# Nanobody interface changes against a WcaF family acetyltransferase

The starting design is a 118-residue nanobody that sits against a helix and a neighboring loop of its target, a WcaF family extracellular polysaccharide biosynthesis acetyltransferase from Bacteroidales. The target sequence may represent a single domain.

Target: LLRIFGAKIGKNVIIKNNVGIKFPWKITIGDNVWLGEYVWIDNIDKVEIENDVCISQGALLLTGNHDYTKPTFNYRNAPIYIEEGAWIGAKTVVCPGVKVHSHAILTVGSIATKDLETYSIYQGNPAVKIRNRIIN

Starting nanobody: QVKLEESGGGLVQAGGSLRLSCAASGRTFIVNGMGWFRQTPGKERELVAAIFFDPPYTHYADSVKGRFTISRDNAKSTVYLQMNSLKPEDTAVYYCAAFNSRNLKVYWGPGTQVTVSS

Predicted starting complex, target first:
């Protein structure tokens, strides 16, 4: 379905009810990805989601923002990259230009304004690293 | 919820022009974009052109850039595809589509045949 609109979608992708994707041709989704209910991907710029990513319900991936330093309302757009194995918690926000590195976790309700390090857990607004992710 | 009707298809000689129209009716406020797809027998539908409303944005397949123009009449919920410099390879059934990006639902028209003779 999304592939007809030019989206690049891998295998075993689960897209729950009421997931939104602004421009399907600007999204790439790898294998074994979960998009929870009411996830909104405002991909005015590119969004790339690698394998084994979970994006939990109500998360917002926003690639666009107005440039408040200008008298005009020009968009300031930047891509979002979600690397393999990352987990984006429920009702979080990923801001324009953020790269969520491999196996990083953005905890429930957090706002990512800067890149998240690999195997790291981030919390808050703005989200900051609070500990390492340990996978056994 | 949203009904689409295409018009303007037909037979045209290579190098000629056609203008396709797609009128939307029903709950048109729920869609944020409309577009044209085409399909030849044995192949999947492919995107030809799309127009999105807010922010305004148009997108074209590489094979039609510079030859086709998509436009919208906001007052009439109608989208047009102006097809110039037509080639035999443009021969296909052209489908109008309307897109609700908030739930990924697509509404399709019945399709209109475009045939480009050499």
């Amino acid at each position: 379905l999304l592939r007809i609109f030019g989206a690049k979608i891998g295998k075993n992708v689960i897209i729950k009810n009421n997931v939104g994707i602004k421009f399907p041709w600007k999204i790439t989704i790898g294998d074994n990805v979960w998009l929870g209910e009411y996830v909104w991907i405002d991909n005015i710029d590119k969004v790339e989601i690698e394998n084994d990513v979970c994006i939990s319900q109500g998360a917002l991936l926003l690639t666009g923002n107005h440039d408040y330093t200008k008298p005009t309302f020009n968009y300031r757009n930047a891509p979002i990259y979600i690397e393999e194995g990352a987990w984006i918690g429920a009702k979080t926000v990923v801001c324009p230009g953020v790269k969520v590195h491999s196996h990083a976790i953005l905890t429930v309700g957090s706002i990512a304004t800067k890149d998240l390090e690999t195997y790291s857990i981030y919390q808050g607004n703005p989200a900051v690293k609070i500990r390492n992710r340990i996978i056994n | 919820q949203v009904k689409l009707e295409e018009s303007g298809g037909g037979l045209v000689q290579a190098g000629g022009s056609l203008r396709l129209s797609c009128a939307a009716s029903g709950r048109t406020f729920i869609v944020n974009g409309m577009g044209w797809f085409r399909q030849t027998p044995g192949k999947e539908r492919e995107l030809v052109a799309a127009i999105f409303f807010d922010p305004p944005y148009t997108h074209y397949a590489d094979s039609v850039k510079g030859r086709f123009t998509i436009s919208r009449d906001n007052a009439k919920s109608t989208v047009y595809l102006q097809m110039n410099s037509l080639k035999p390879e443009d021969t296909a059934v052209y489908y109008c589509a309307a897109f609700n990006s908030r739930n990924l639902k697509v509404y399709w028209g019945p399709g209109t045949q475009v045939t480009v003779s050499s």

Every structure and binding outcome described here is computed, not measured. Numbering is sequential along each chain, without an antibody numbering scheme.

In CDR2, F52 and Y57 lie against target F23 and W25, H59 meets target W25, P55 touches target I44, and D54 makes a backbone hydrogen bond to target K22. In CDR3, S101 pairs backbone to backbone with target I21, R102 rests on target W40, and L104 covers target L2 and V19 through I21. F99, V106 and framework residues F37 and W108 surround I4 and F5 of the target helix.

Each round modifies the incumbent, the best design so far, and is compared with it.

## Round 1: F52->H + F99->L

This pair is predicted to be deleterious. Histidine is more polar than the ring that covered target F23 and W25, and leucine offers less surface to target F5 and P24. No reliable pose emerges to separate their effects.

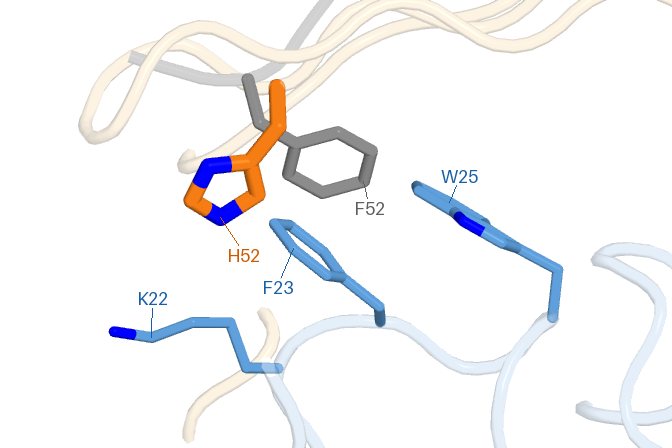
F52->H beside target K22, F23 and W25, with the old side chain gray, the new one orange and target residues blue. Dashes in these pictures mark polar contacts in a single prediction; the discussion ignores those that don't recur across predictions.

## Round 2: F52->L + S101->I + R102->F

The modelled interaction gets weaker. Position 52 loses its ring, while both CDR3 residues touching target W40 become hydrophobic. The placement is uncertain, so any new packing is unknown.

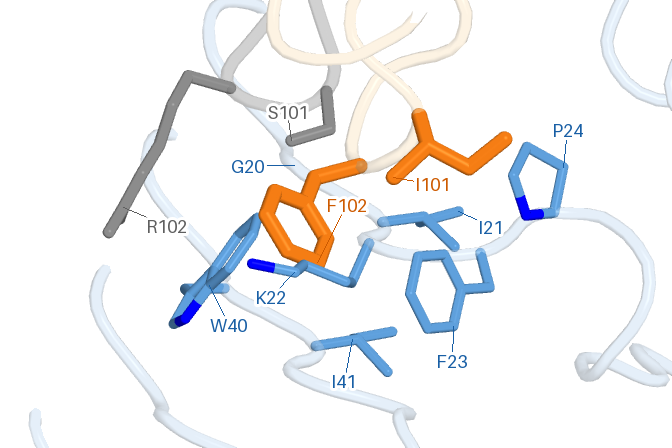
S101->I and R102->F, laid onto the incumbent's pose, near target I21, K22 and W40.

## Round 3: G33->L + F52->H + K105->Q

These changes are computed to be unfavorable. Neither G33 in CDR1 nor K105 in CDR3 had a steady target contact. Histidine again replaces the ring against target F23 and W25 and is a possible cause, but the binding mode is unresolved.

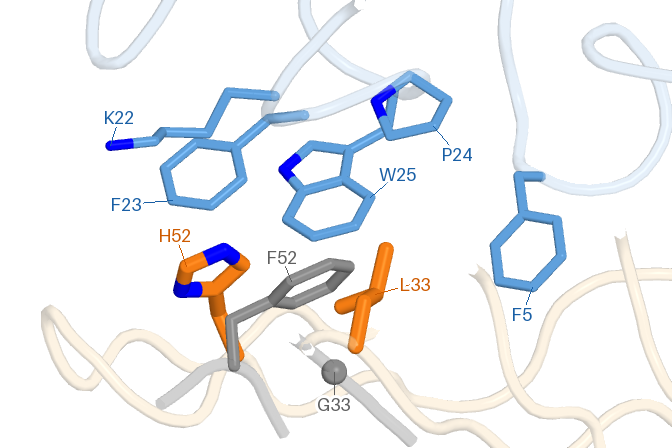
F52->H and G33->L with target F5, F23, P24 and W25.

## Round 4: Y57->L + S101->T

The combination is expected to reduce affinity. Leucine removes an aromatic partner of target F23 and W25, and threonine adds a branch beside the backbone pairing with target I21. Without a dependable pose, neither can be blamed.

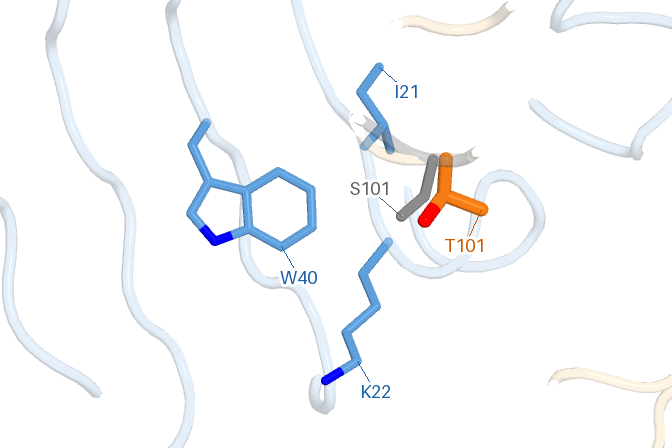
S101->T near target I21, K22 and W40.

## Round 5: R102->Y + V106->S

Here the predicted effect is deleterious. A ring replaces the flexible arginine on target W40, and serine gives up nonpolar surface facing target F5. Either could cost packing, although the complex is too uncertain to tell.

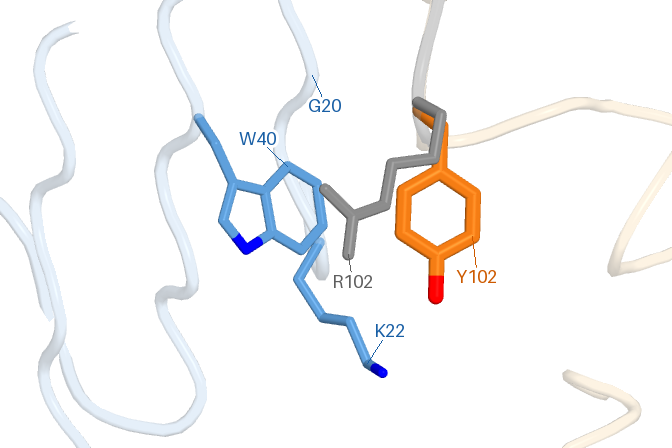
R102->Y near target G20, K22 and W40.

## Round 6: N32->Q + F52->I + H59->V

The modelled interaction gets much weaker, with no settled placement. N32 only grazed target K22, but F52 and H59 both lay against target W25. Replacing both rings with short branched side chains may leave that tryptophan poorly covered.

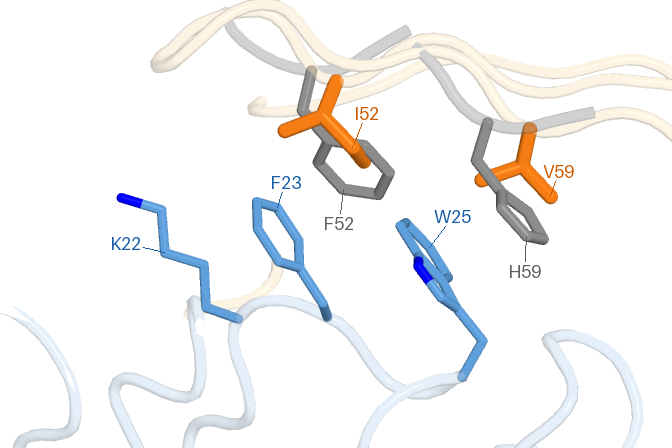
F52->I and H59->V with target K22, F23 and W25.

## Round 7: R102->Y + L104->I

This pair is computed to be strongly unfavorable and yields no trustworthy pose. Tyrosine again replaces the arginine on target W40. Isoleucine keeps leucine's size but branches nearer the backbone, which may fit poorly between target L2 and V19 through I21.

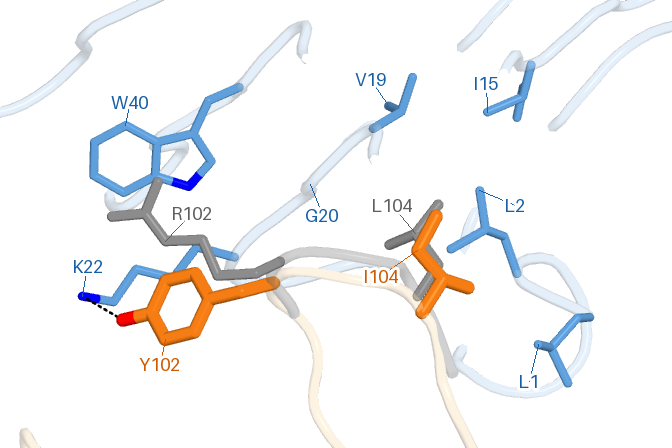
L104->I and R102->Y with target L2, V19, G20 and W40.

## Round 8: H59->W + F99->V + R102->S

A large reduction in affinity is expected. The side chain on target W25 grows, while those on target F5 and W40 shrink. Crowding and lost packing are both plausible, but no firm pose supports either.

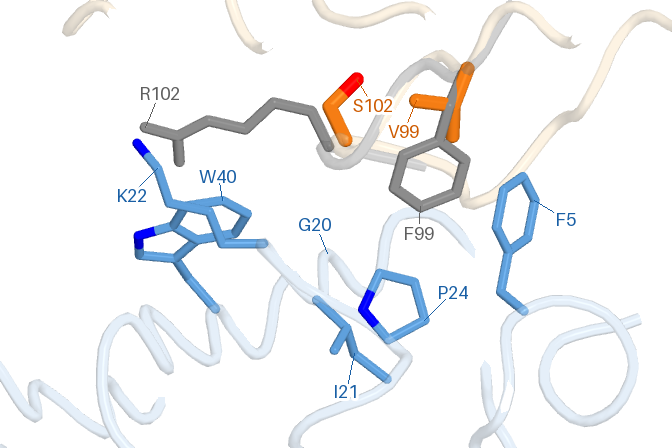
R102->S and F99->V with target F5, P24 and W40.

## Round 9: D54->T + Y57->R

These CDR2 changes are predicted to be highly deleterious. D54 had hydrogen bonded to target K22, and Y57 had covered target F23 and W25. The new geometry is unclear, but removing an acid and adding a base plausibly suits target K22 and K26 poorly.

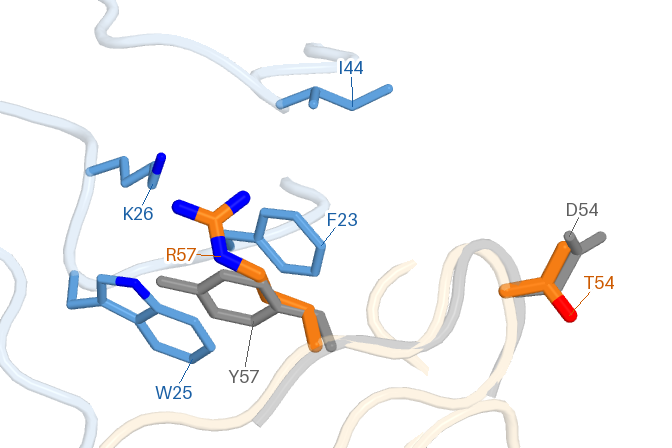
Y57->R and D54->T near target F23, W25, K26 and I44.

## Round 10: D54->S + F99->Y + L104->F

The modelled interaction weakens sharply, and its arrangement is uncertain. The acid near target K22 disappears, a hydroxyl joins the ring on target F5, and a rigid ring replaces the leucine beside target V19. That site may not tolerate extra bulk.

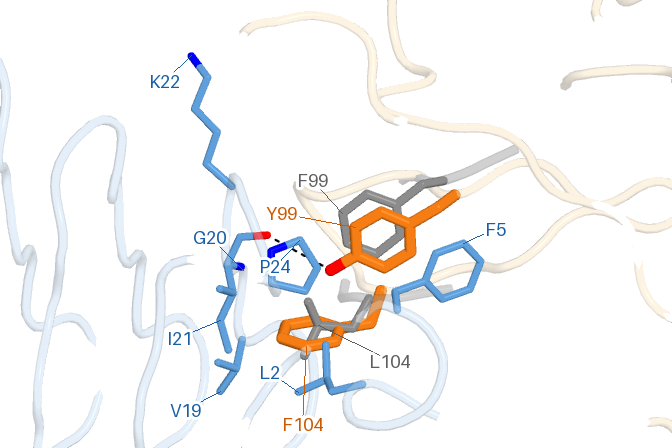
L104->F and F99->Y with target L2, F5, V19 and P24.

## Round 11: F52->N + Y57->E + V106->T

This set is computed to be favorable and becomes the incumbent. N52 and E57 keep contact with target F23 but release W25, and E57 forms a salt bridge with target K26. T106 stays on target F5.

Elsewhere, framework L47 reaches target F5, A50 meets target W25 and P55 meets target F23, while F99 loses target P24 and S101 loses target W40. The charge pair plausibly offsets the missing rings, though no change is isolated.

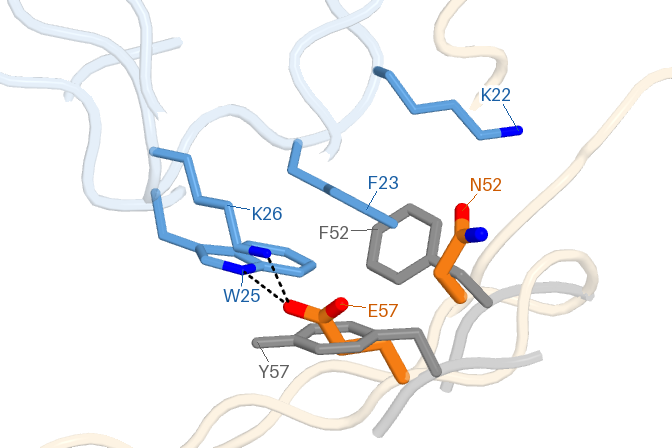
Y57->E and F52->N with target K22, F23, W25 and K26.

## Round 12: F99->L + S101->V + N103->T

These CDR3 changes are expected to reduce affinity. L99 still touches target F5, and V101 keeps the backbone pairing with target I21 while adding contact with target W40. T103 brushes target N18 and V19 but, unlike asparagine, not G20. Such small differences do not explain the decline.

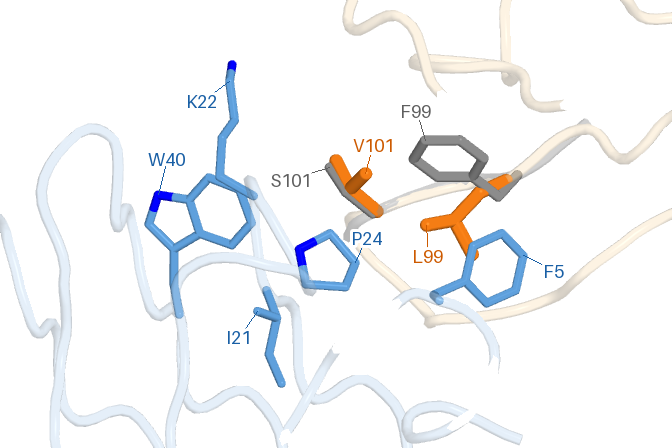
S101->V and F99->L with target F5, I21, K22 and W40.

## Round 13: D54->N + S101->R + L104->F

The predicted effect is severely deleterious, with no credible pose. Neutralizing D54 and introducing arginine both make the surroundings of target K22 more positive, which may repel it. Phenylalanine again replaces the leucine against target L2 and V19.

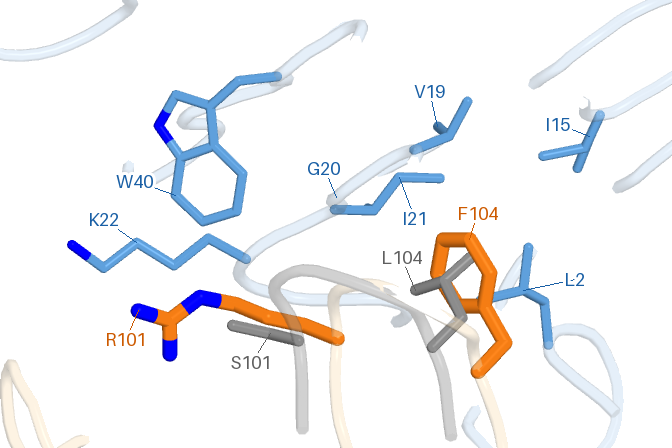
L104->F and S101->R near target L2, V19, I21 and K22.

## Round 14: N32->Y + N52->D + H59->L

This combination is computed to be very unfavorable. N32 had no steady contact, while N52 touched target F23 and H59 touched target W25. A charge at 52 may be costly beside that aromatic surface, but the placement is too doubtful to confirm this.

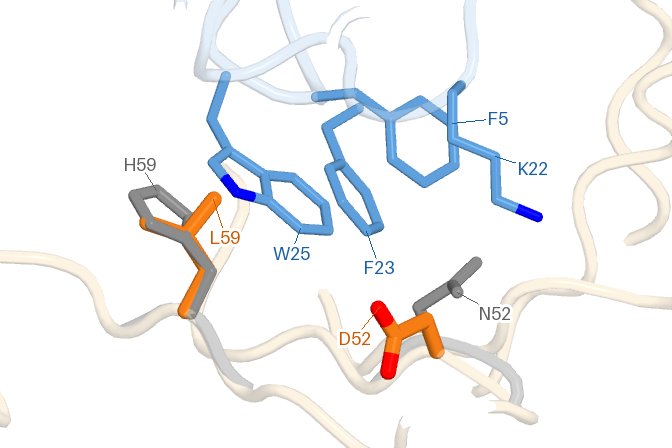
N52->D and H59->L, laid onto the incumbent's pose, near target K22, F23 and W25.

## Round 15: N52->T + P55->M + H59->L

The modelled interaction gets far weaker. T52 touches target F23 and W25, L59 stays on target W25, and M55 leaves target F23 for I44 and Y75. D54 trades its backbone hydrogen bond to target K22 for a salt bridge. F99 regains target P24, but E57 loses target F23 and L47 loses target F5.

Removing proline may loosen CDR2, and the new contacts evidently do not compensate.

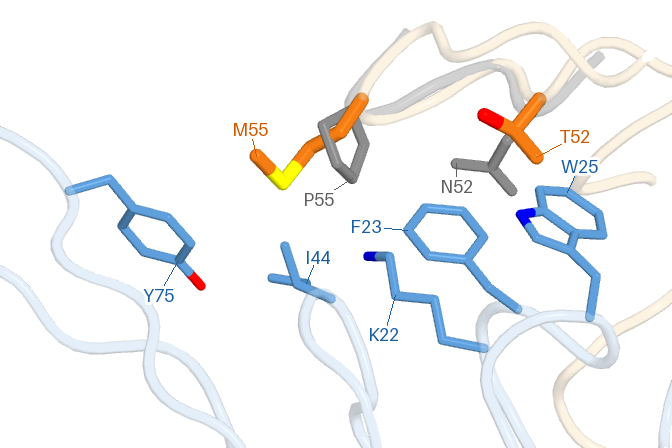
P55->M and N52->T with target F23, W25, I44 and Y75.

## Round 16: N52->L + P55->G + N103->R

These changes are expected to reduce affinity greatly. Both replaced CDR2 residues touched target F23, while N103 only skimmed target N18 through G20. Glycine in place of proline could make CDR2 too flexible, although no dependable pose is available to check.

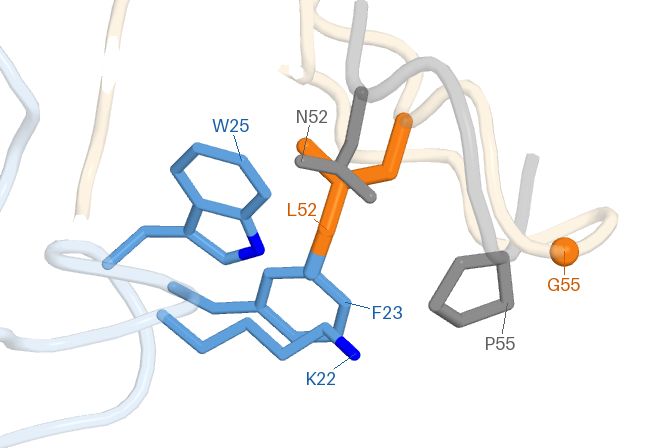
N52->L and P55->G near target K22, F23 and W25.

## Round 17: G33->L + F99->L + S101->V

This trio is predicted to be beneficial and is carried forward. Where glycine made no steady contact, L33 packs against target F5, P24 and W25. L99 stays on target F5, and V101 keeps its contacts with target I21 and K22. N52 gains a hydrogen bond to the backbone of target K22 and contact with target W25.

Round 12 shared the changes at 99 and 101, which suggests that L33 helps by filling a hydrophobic gap, although that round also carried N103->T. L33 also appeared in the unfavorable round 3, so its value probably depends on its neighbors.

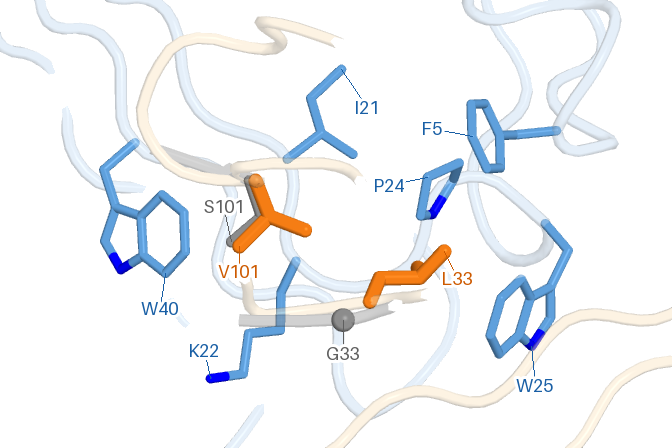
S101->V and G33->L with target F5, I21, K22, P24 and W25.

## Round 18: N32->M + A50->L

The modelled interaction gets stronger, and both changes are kept. Alanine at 50 touched only target W25, whereas leucine spans target F5 and W25. M32, like asparagine, has no steady contact. F53 gains target K22, while L47 loses target F5 and N52 loses target W25. Better filling by L50 is the likelier explanation, though it is not tested alone.

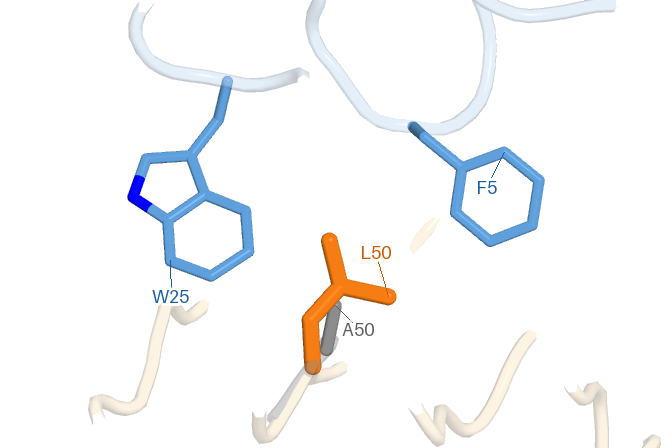
A50->L with target F5 and W25.

## The final design

The best design overall comes from round 18 and carries N32->M + G33->L + A50->L + F52->N + Y57->E + F99->L + S101->V + V106->T. Its interface is confidently modelled, and its predicted binding is far stronger than that of the starting design.

Final nanobody: QVKLEESGGGLVQAGGSLRLSCAASGRTFIVMLMGWFRQTPGKERELVALINFDPPETHYADSVKGRFTISRDNAKSTVYLQMNSLKPEDTAVYYCAALNVRNLKTYWGPGTQVTVSS

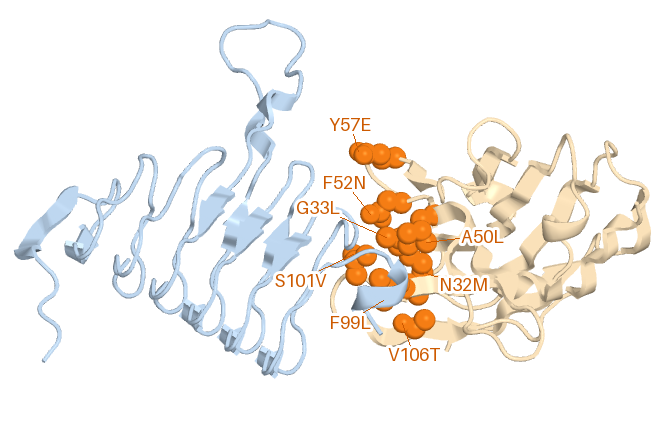
The final complex, with the target pale blue, the binder pale orange and side chains that differ from the start as orange spheres.

## What this target wants from a binder

The predictions favor hydrophobic coverage of target F5 and W25. Binder leucines at 33 and 50 span both, supported by F37, L99 and T106 on target F5, H59 on target W25, and W108 on target I4.

Along the target loop, they favor precisely placed polar groups: binder N52 and D54 hydrogen bonding to target K22, and an acid at 57 pairing with target K26. In CDR3, they favor a small residue such as V101 pairing its backbone with target I21, R102 on target W40, and L104 against target L2, V19 and I21.

Every variant replacing binder D54, P55, H59, R102 or L104 is predicted to be worse, as are those placing arginine at 57 or 101, near the target's lysines. These changes always came with others, so they are best avoided without treating any one as a proven cause.